Engineer: A phenylalanine near the N terminus stands out in this site on a Toprim domain-containing protein from Bacillaceae. The binder is a nanobody, numbered sequentially rather than by an antibody scheme.

The target is: MAKVFSEKVILVEGRSDKLKLLTILAEATEIVCTNGTISNVKLEEILSPLEELPIYAFLDSDKSGEQIRSVVRKVYPEAIHLYTNPVYGEVANTPLDVLASILQRAKIKVKKEFLS

The starting design is: QVQLVESGGGLVQAGGSLRLSCAVSGRLSSIYALGWFRQAPGKEREFVAGIRSRSGTTYVADSAKGRFTISRDNAKNSVYLQMDSLKPEDTALYYCAAKQFRRLPDGSGYESIIYWGQGTQVTVSS

Analyst: That residue is target F5, which lies against binder A33, F37, A97 and K99. All structures here are predicted, and every binding outcome is computed from them rather than measured.

Engineer: Take Y to S at position 32, R to K at position 52 and F to I at position 101, one in each CDR. Y32 touches target L53, R52 target V4 and E52, and F101 target E7 and P54. Claim: this mutant binds better than the start. Agree or disagree?

Analyst: Disagree; it is predicted to bind far worse, with no reliable placement. Losing two aromatic rings may cost packing, but the three effects can't be separated.

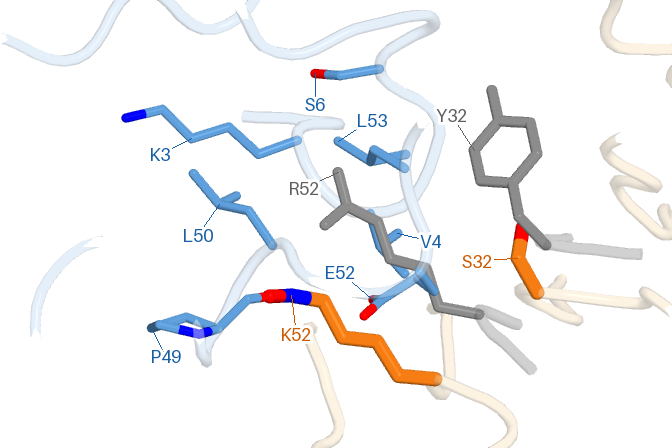
R to K at position 52 and Y to S at position 32 near target V4, E52 and L53, with old side chains gray, new ones orange and target residues blue. The close-ups each come from a single predicted structure, whose polar contacts are dashed; some don't hold up in repeat predictions, and the text doesn't count them.

Engineer: A to K at position 97 replaces a CDR3 alanine touching target F5. Is the effect on affinity positive, negative or null?

Analyst: Strongly negative in the prediction, and the binding mode is uncertain. A second positive charge near binder K99 may be hard to accommodate.

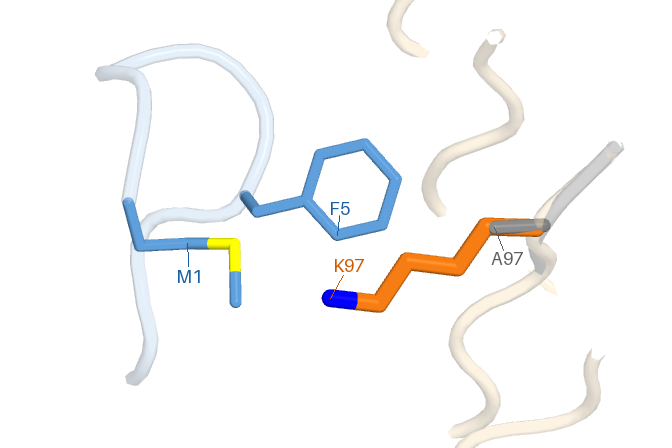
A to K at position 97, overlaid on the earlier pose beside target M1 and F5.

Engineer: In CDR3, take S to G at position 108 and Y to W at position 110. S108 grazes target I80, R105 and A106. Y110 rests on target P54, Y56 and I80, with backbone hydrogen bonds to Y56 and E78. Improvement or liability?

Analyst: A large predicted liability, leaving no dependable pose. Tryptophan may not fit the tyrosine's place, though glycine could also loosen the loop.

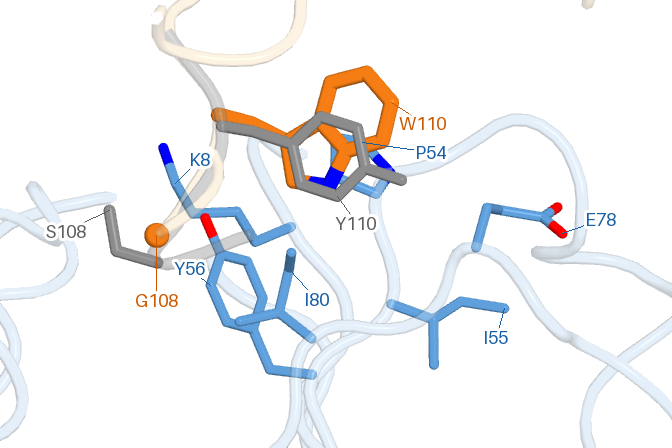
Y to W at position 110 and S to G at position 108, near target P54, Y56 and I80.

Engineer: Consider A to W at position 33, F to V at position 101 and G to F at position 109. CDR1's A33 touches target V4 and F5, F101 meets target E7 and P54, and G109 skims target Y56, I80 and A106. Are they tolerated?

Analyst: No, predicted affinity falls sharply and no clear complex emerges. Two large rings replacing tiny residues could crowd the interface.

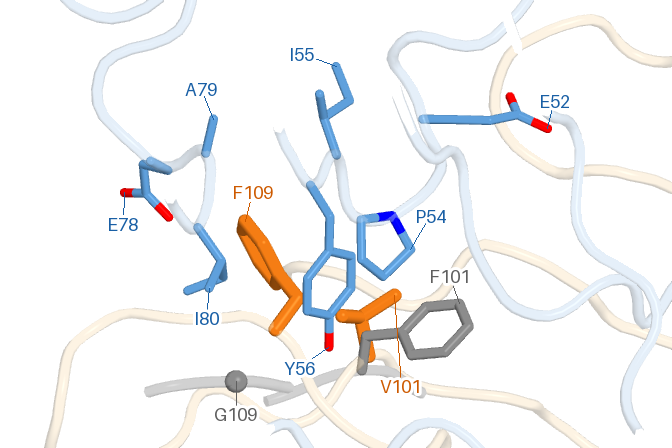
F to V at position 101 and G to F at position 109, overlaid on the earlier pose near target P54, Y56 and I80.

Engineer: F to Y at position 101 adds a hydroxyl to the ring against target E7 and P54. Claim: this beats the running best, still the starting design.

Analyst: Disagree; modelled binding is worse and the contacts are uncertain. The hydroxyl may be costly to bury.

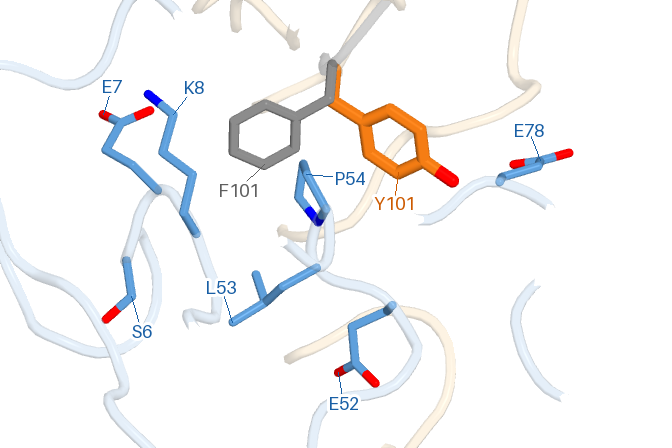
F to Y at position 101, near target E7, K8 and P54.

Engineer: R to L at position 102 changes a CDR3 residue with no consistent target contact. Is the effect positive, negative or null?

Analyst: Positive, by prediction, so this becomes the running best. Leucine makes no lasting contact either, so the contacts don't explain the gain.

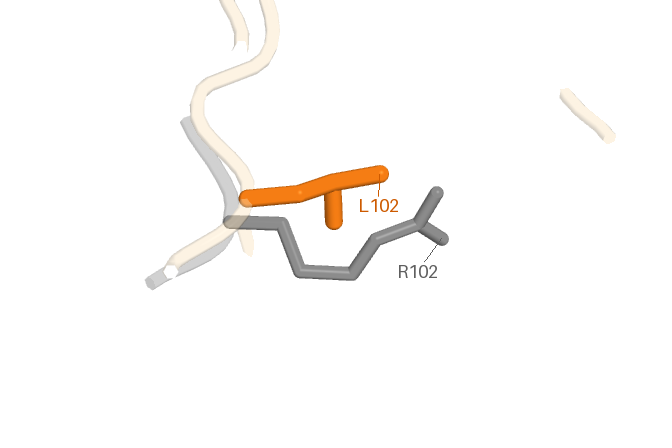
R to L at position 102, with no target residue close enough to draw.

Engineer: With L102 carried forward, does A to K at position 97, against target F5, improve binding, or is it a liability?

Analyst: It's a severe predicted liability, again without a settled pose. Removing the charge at position 102 apparently doesn't relieve the problem.

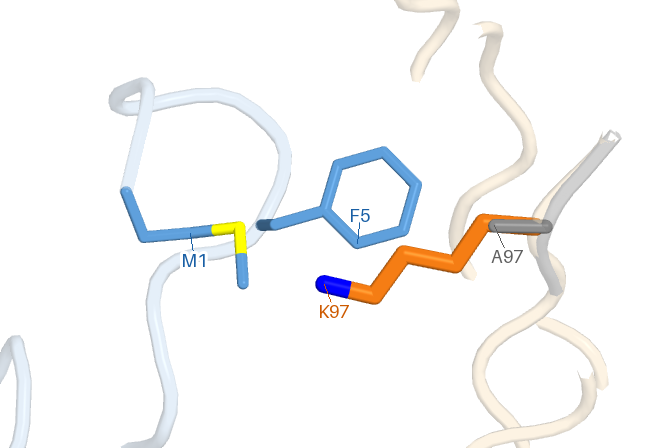
A to K at position 97, superimposed on the earlier pose near target M1 and F5.

Engineer: Binder F101 now touches target E7, K8 and P54. Is F to I at position 101 tolerated by itself?

Analyst: No, computed affinity drops. Isoleucine keeps only target P54, suggesting that the ring covers this patch better in this background.

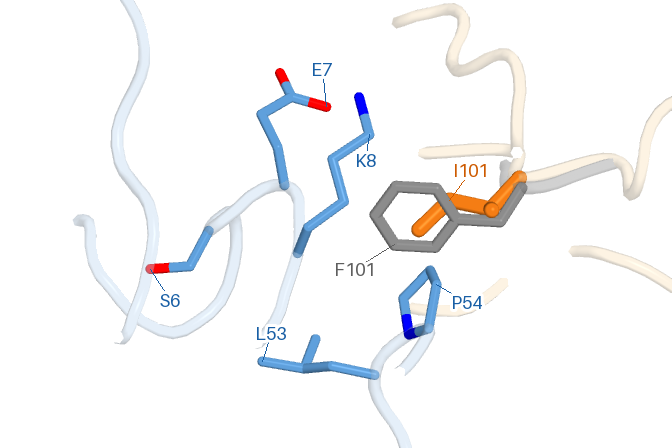
F to I at position 101, beside target E7, K8 and P54.

Engineer: Y to M at position 110 removes the ring lying on target P54, Y56 and I80. Claim: this mutant is the better binder.

Analyst: Disagree; it is expected to bind far worse and can't be placed reliably. Methionine lacks both the flat ring and the hydroxyl that may bond to target E78's backbone.

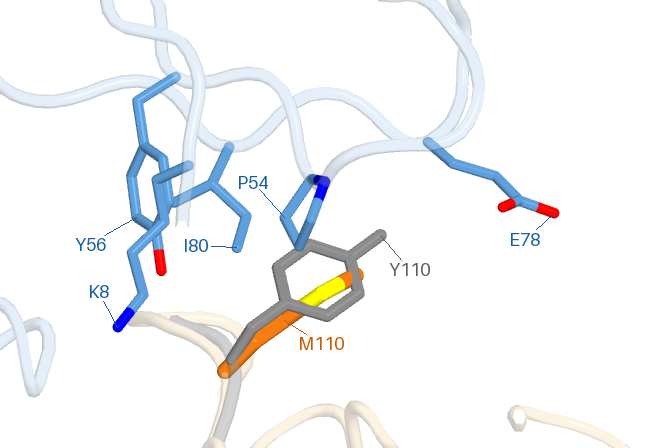
Y to M at position 110, near target P54, Y56, E78 and I80.

Engineer: Take R to Y at position 52, F to T at position 101 and L to W at position 104. R52 touches target V4 and E52, F101 target E7, K8 and P54, and L104 target K107. Positive, negative or null?

Analyst: Heavily negative for predicted affinity, with no trustworthy geometry. Lost packing at position 101 could contribute, as could either new ring.

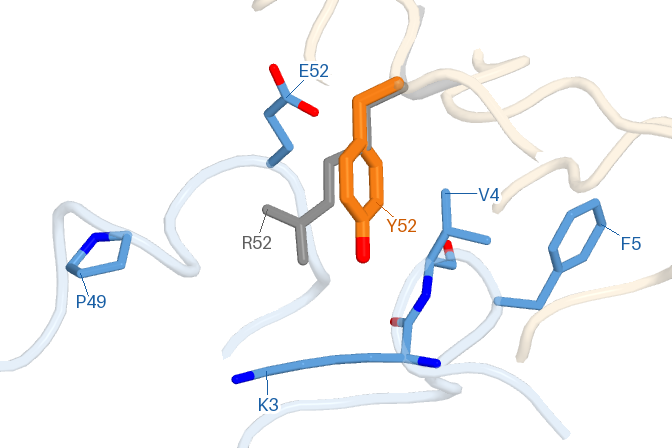
R to Y at position 52, overlaid on the earlier pose near target V4 and E52.

Engineer: Consider S to Y at position 55, K to E at position 99 and R to Y at position 103. CDR2's S55 hydrogen-bonds to target E52. K99 touches target F5 and salt-bridges to E7, while R103 touches target I80 and bonds to E78's backbone. Improvement or liability?

Analyst: A major predicted liability, with the pose unresolved. Glutamate may repel target E7, though both tyrosines also replace hydrogen-bonding residues.

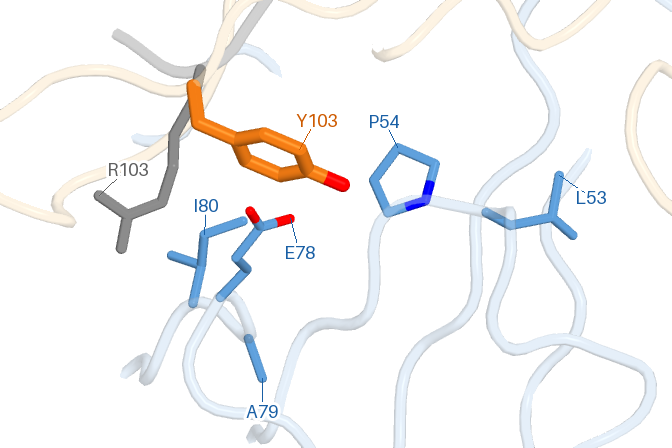
R to Y at position 103, near target E78 and I80.

Engineer: Combine A to K at position 97, against target F5, with F to I at position 101, against target E7, K8 and P54. Is that tolerated?

Analyst: No, much of the modelled affinity is lost, and no convincing pose appears. Each is unfavorable alone, and neither seems to compensate for the other.

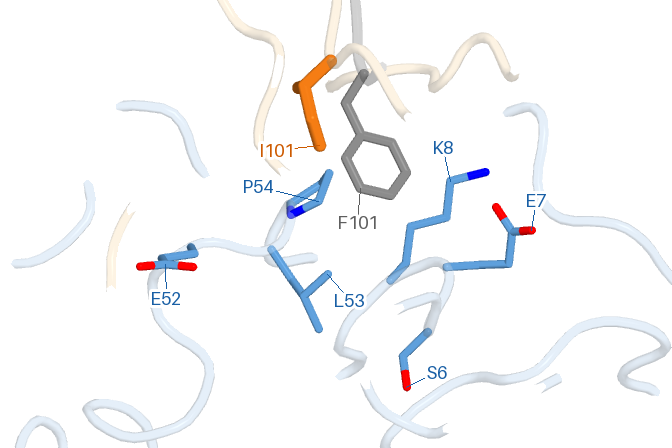
F to I at position 101, overlaid on the earlier pose near target E7, K8 and P54.

Engineer: Take A to K at position 97, K to L at position 99 and F to I at position 101. A97 and K99 touch target F5, K99 pairs with target E7, and F101 covers target E7, K8 and P54. Claim: this beats the running best.

Analyst: Agree, it is predicted to bind far better, and all three carry forward. K97 touches target F5, L99 target F5 and E7, and I101 target E7 and P54. Binder Y110 gains a backbone hydrogen bond to target K8, and binder A33 and S112 gain packing against target V4 and E7 respectively. Binder S55 loses its backbone bond to target E52, and R103 leaves target I80.

Only L99 distinguishes this from the previous mutant, so it is decisive in this combination. Plausibly it removes repulsion between two lysines and gives target F5 a hydrophobic neighbor worth more than the salt bridge.

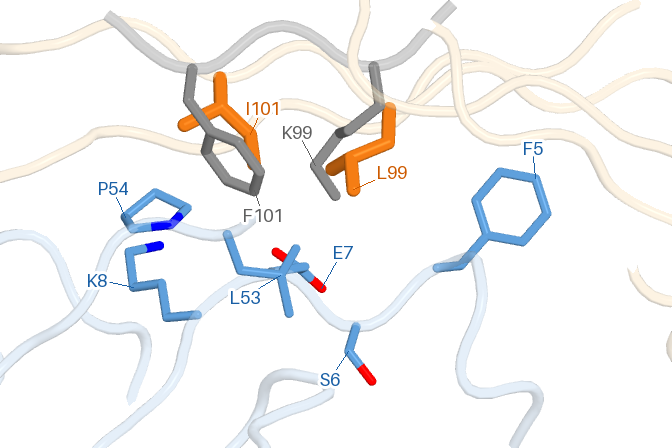
F to I at position 101 and K to L at position 99, near target F5, E7 and P54.

Engineer: R to G at position 52 removes the CDR2 side chain touching target V4 and E52. Positive, negative or null?

Analyst: Null; predicted affinity is about the same, and the running best stays. Glycine only brushes those residues, so arginine's packing seems to add little overall.

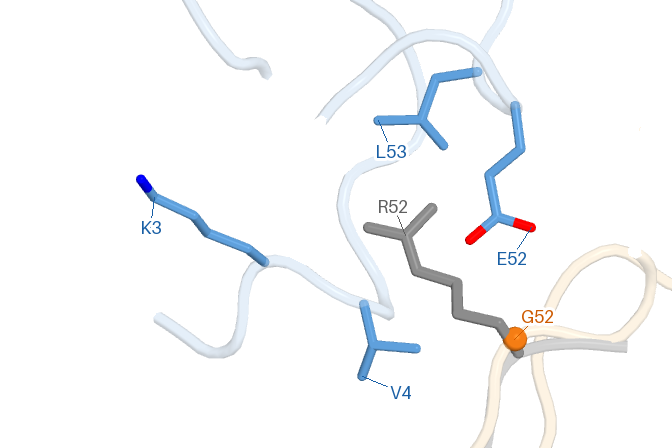
R to G at position 52, near target V4 and E52.

Engineer: Take S to I at position 108 and G to I at position 109. Both originals graze target I80 and A106, with S108 also near target R105 and G109 near target Y56. Improvement or liability?

Analyst: A large computed liability. I108 skims target I80 and I109 reaches target K107, but binder Y110 loses its backbone bonds to target K8 and Y56, and R103 its bond to target E78. The branched side chains probably distort the loop.

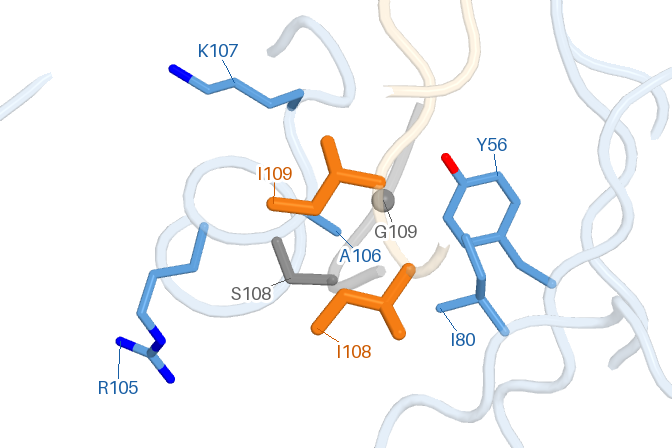
G to I at position 109 and S to I at position 108, near target Y56, I80 and K107.

Engineer: Binder K97 lies against target F5, and E111 just reaches target K107. Is K to I at position 97 with E to Y at position 111 tolerated?

Analyst: No, predicted affinity drops steeply. I97 still touches target F5, but Y111 finds no steady partner. Binder Y110 loses hydrogen bonds to target K8 and E78, and S112 its bond to target K8. Losing a negative charge near target lysines may matter, though neither substitution is isolated.

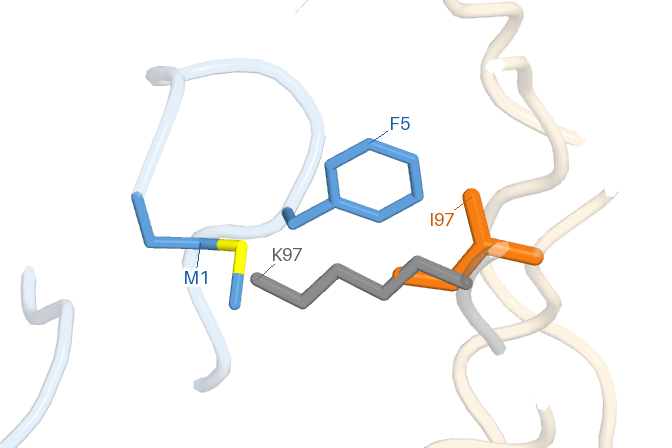
K to I at position 97, beside target M1 and F5.

Engineer: G to S at position 35 changes a CDR1 residue in slight contact with target F5. Claim: this mutant binds better.

Analyst: Disagree; it is modelled as far worse, with no credible pose. There is probably no room for even a small side chain here.

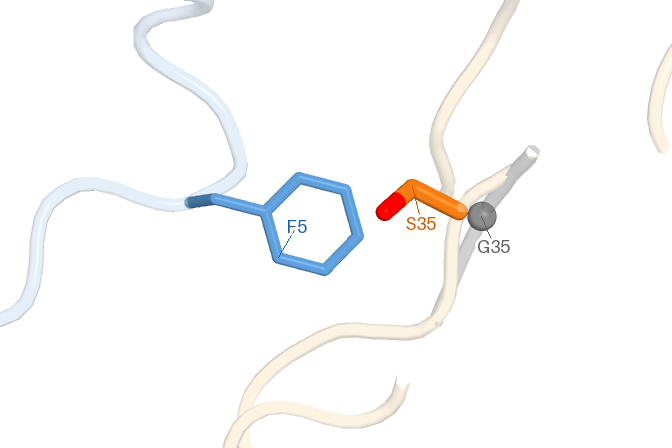
G to S at position 35, overlaid on the earlier pose beside target F5.

Engineer: Pair R to G at position 52 with L to S at position 104. R52 touches target V4 and E52, and L104 target K107. Positive, negative or null?

Analyst: Positive in the prediction, making this the running best. G52 grazes target V4, S104 still touches target K107, and binder E111 now settles against that lysine too. Since G52 alone is neutral, serine appears responsible, at least alongside it. A small polar residue may let E111 approach.

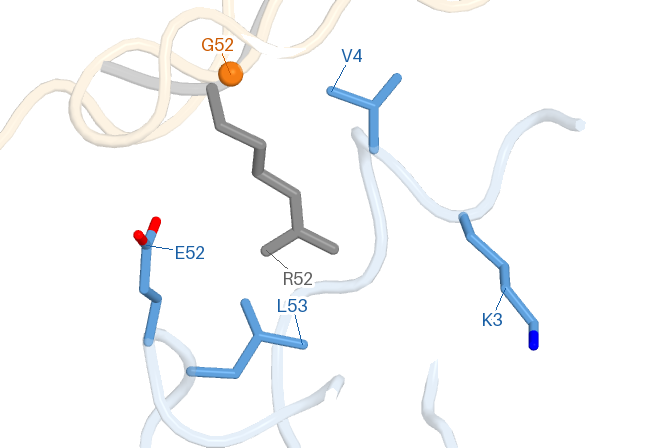
R to G at position 52, with target V4, E52 and L53.

Engineer: Which design is best overall?

Analyst: That one, with G52, K97, L99, I101, L102 and S104. It is predicted to bind far better than the start, with a confidently modelled interface.

Its sequence is: QVQLVESGGGLVQAGGSLRLSCAVSGRLSSIYALGWFRQAPGKEREFVAGIGSRSGTTYVADSAKGRFTISRDNAKNSVYLQMDSLKPEDTALYYCKALQILRSPDGSGYESIIYWGQGTQVTVSS

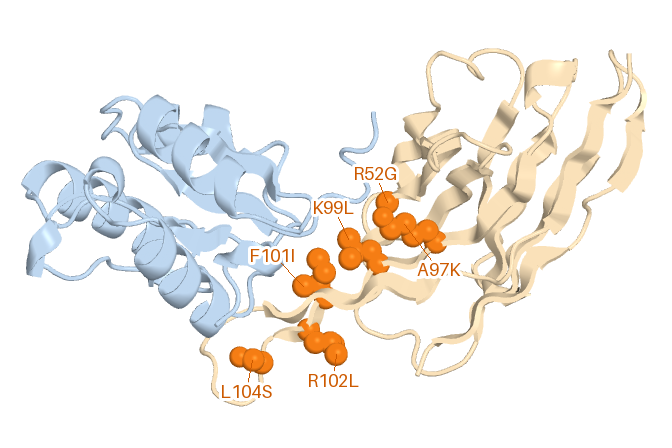
The whole final complex, with the target pale blue, the binder pale orange and side chains that differ from the start as orange spheres.

Engineer: What does this target want from a binder?

Analyst: The predictions favor a snug, largely hydrophobic pocket around target F5, formed by binder A33, F37, F47, K97 and L99, with glycine at position 35. K97 and I101 are favored only in combination with L99.

They also favor tyrosine at position 110, lying on target P54, Y56 and I80 and hydrogen-bonding to target K8, Y56 and E78, supported by bonds from binder R103 and S112. Small, polar S104 and acidic E111 suit target K107, leucine is preferred to arginine at position 102, and position 52 needs no side chain.

They disfavor lysines at both 97 and 99, serine at 35, replacing Y110, and bulk at 108 and 109 together, where a new contact comes with the loss of backbone hydrogen bonds.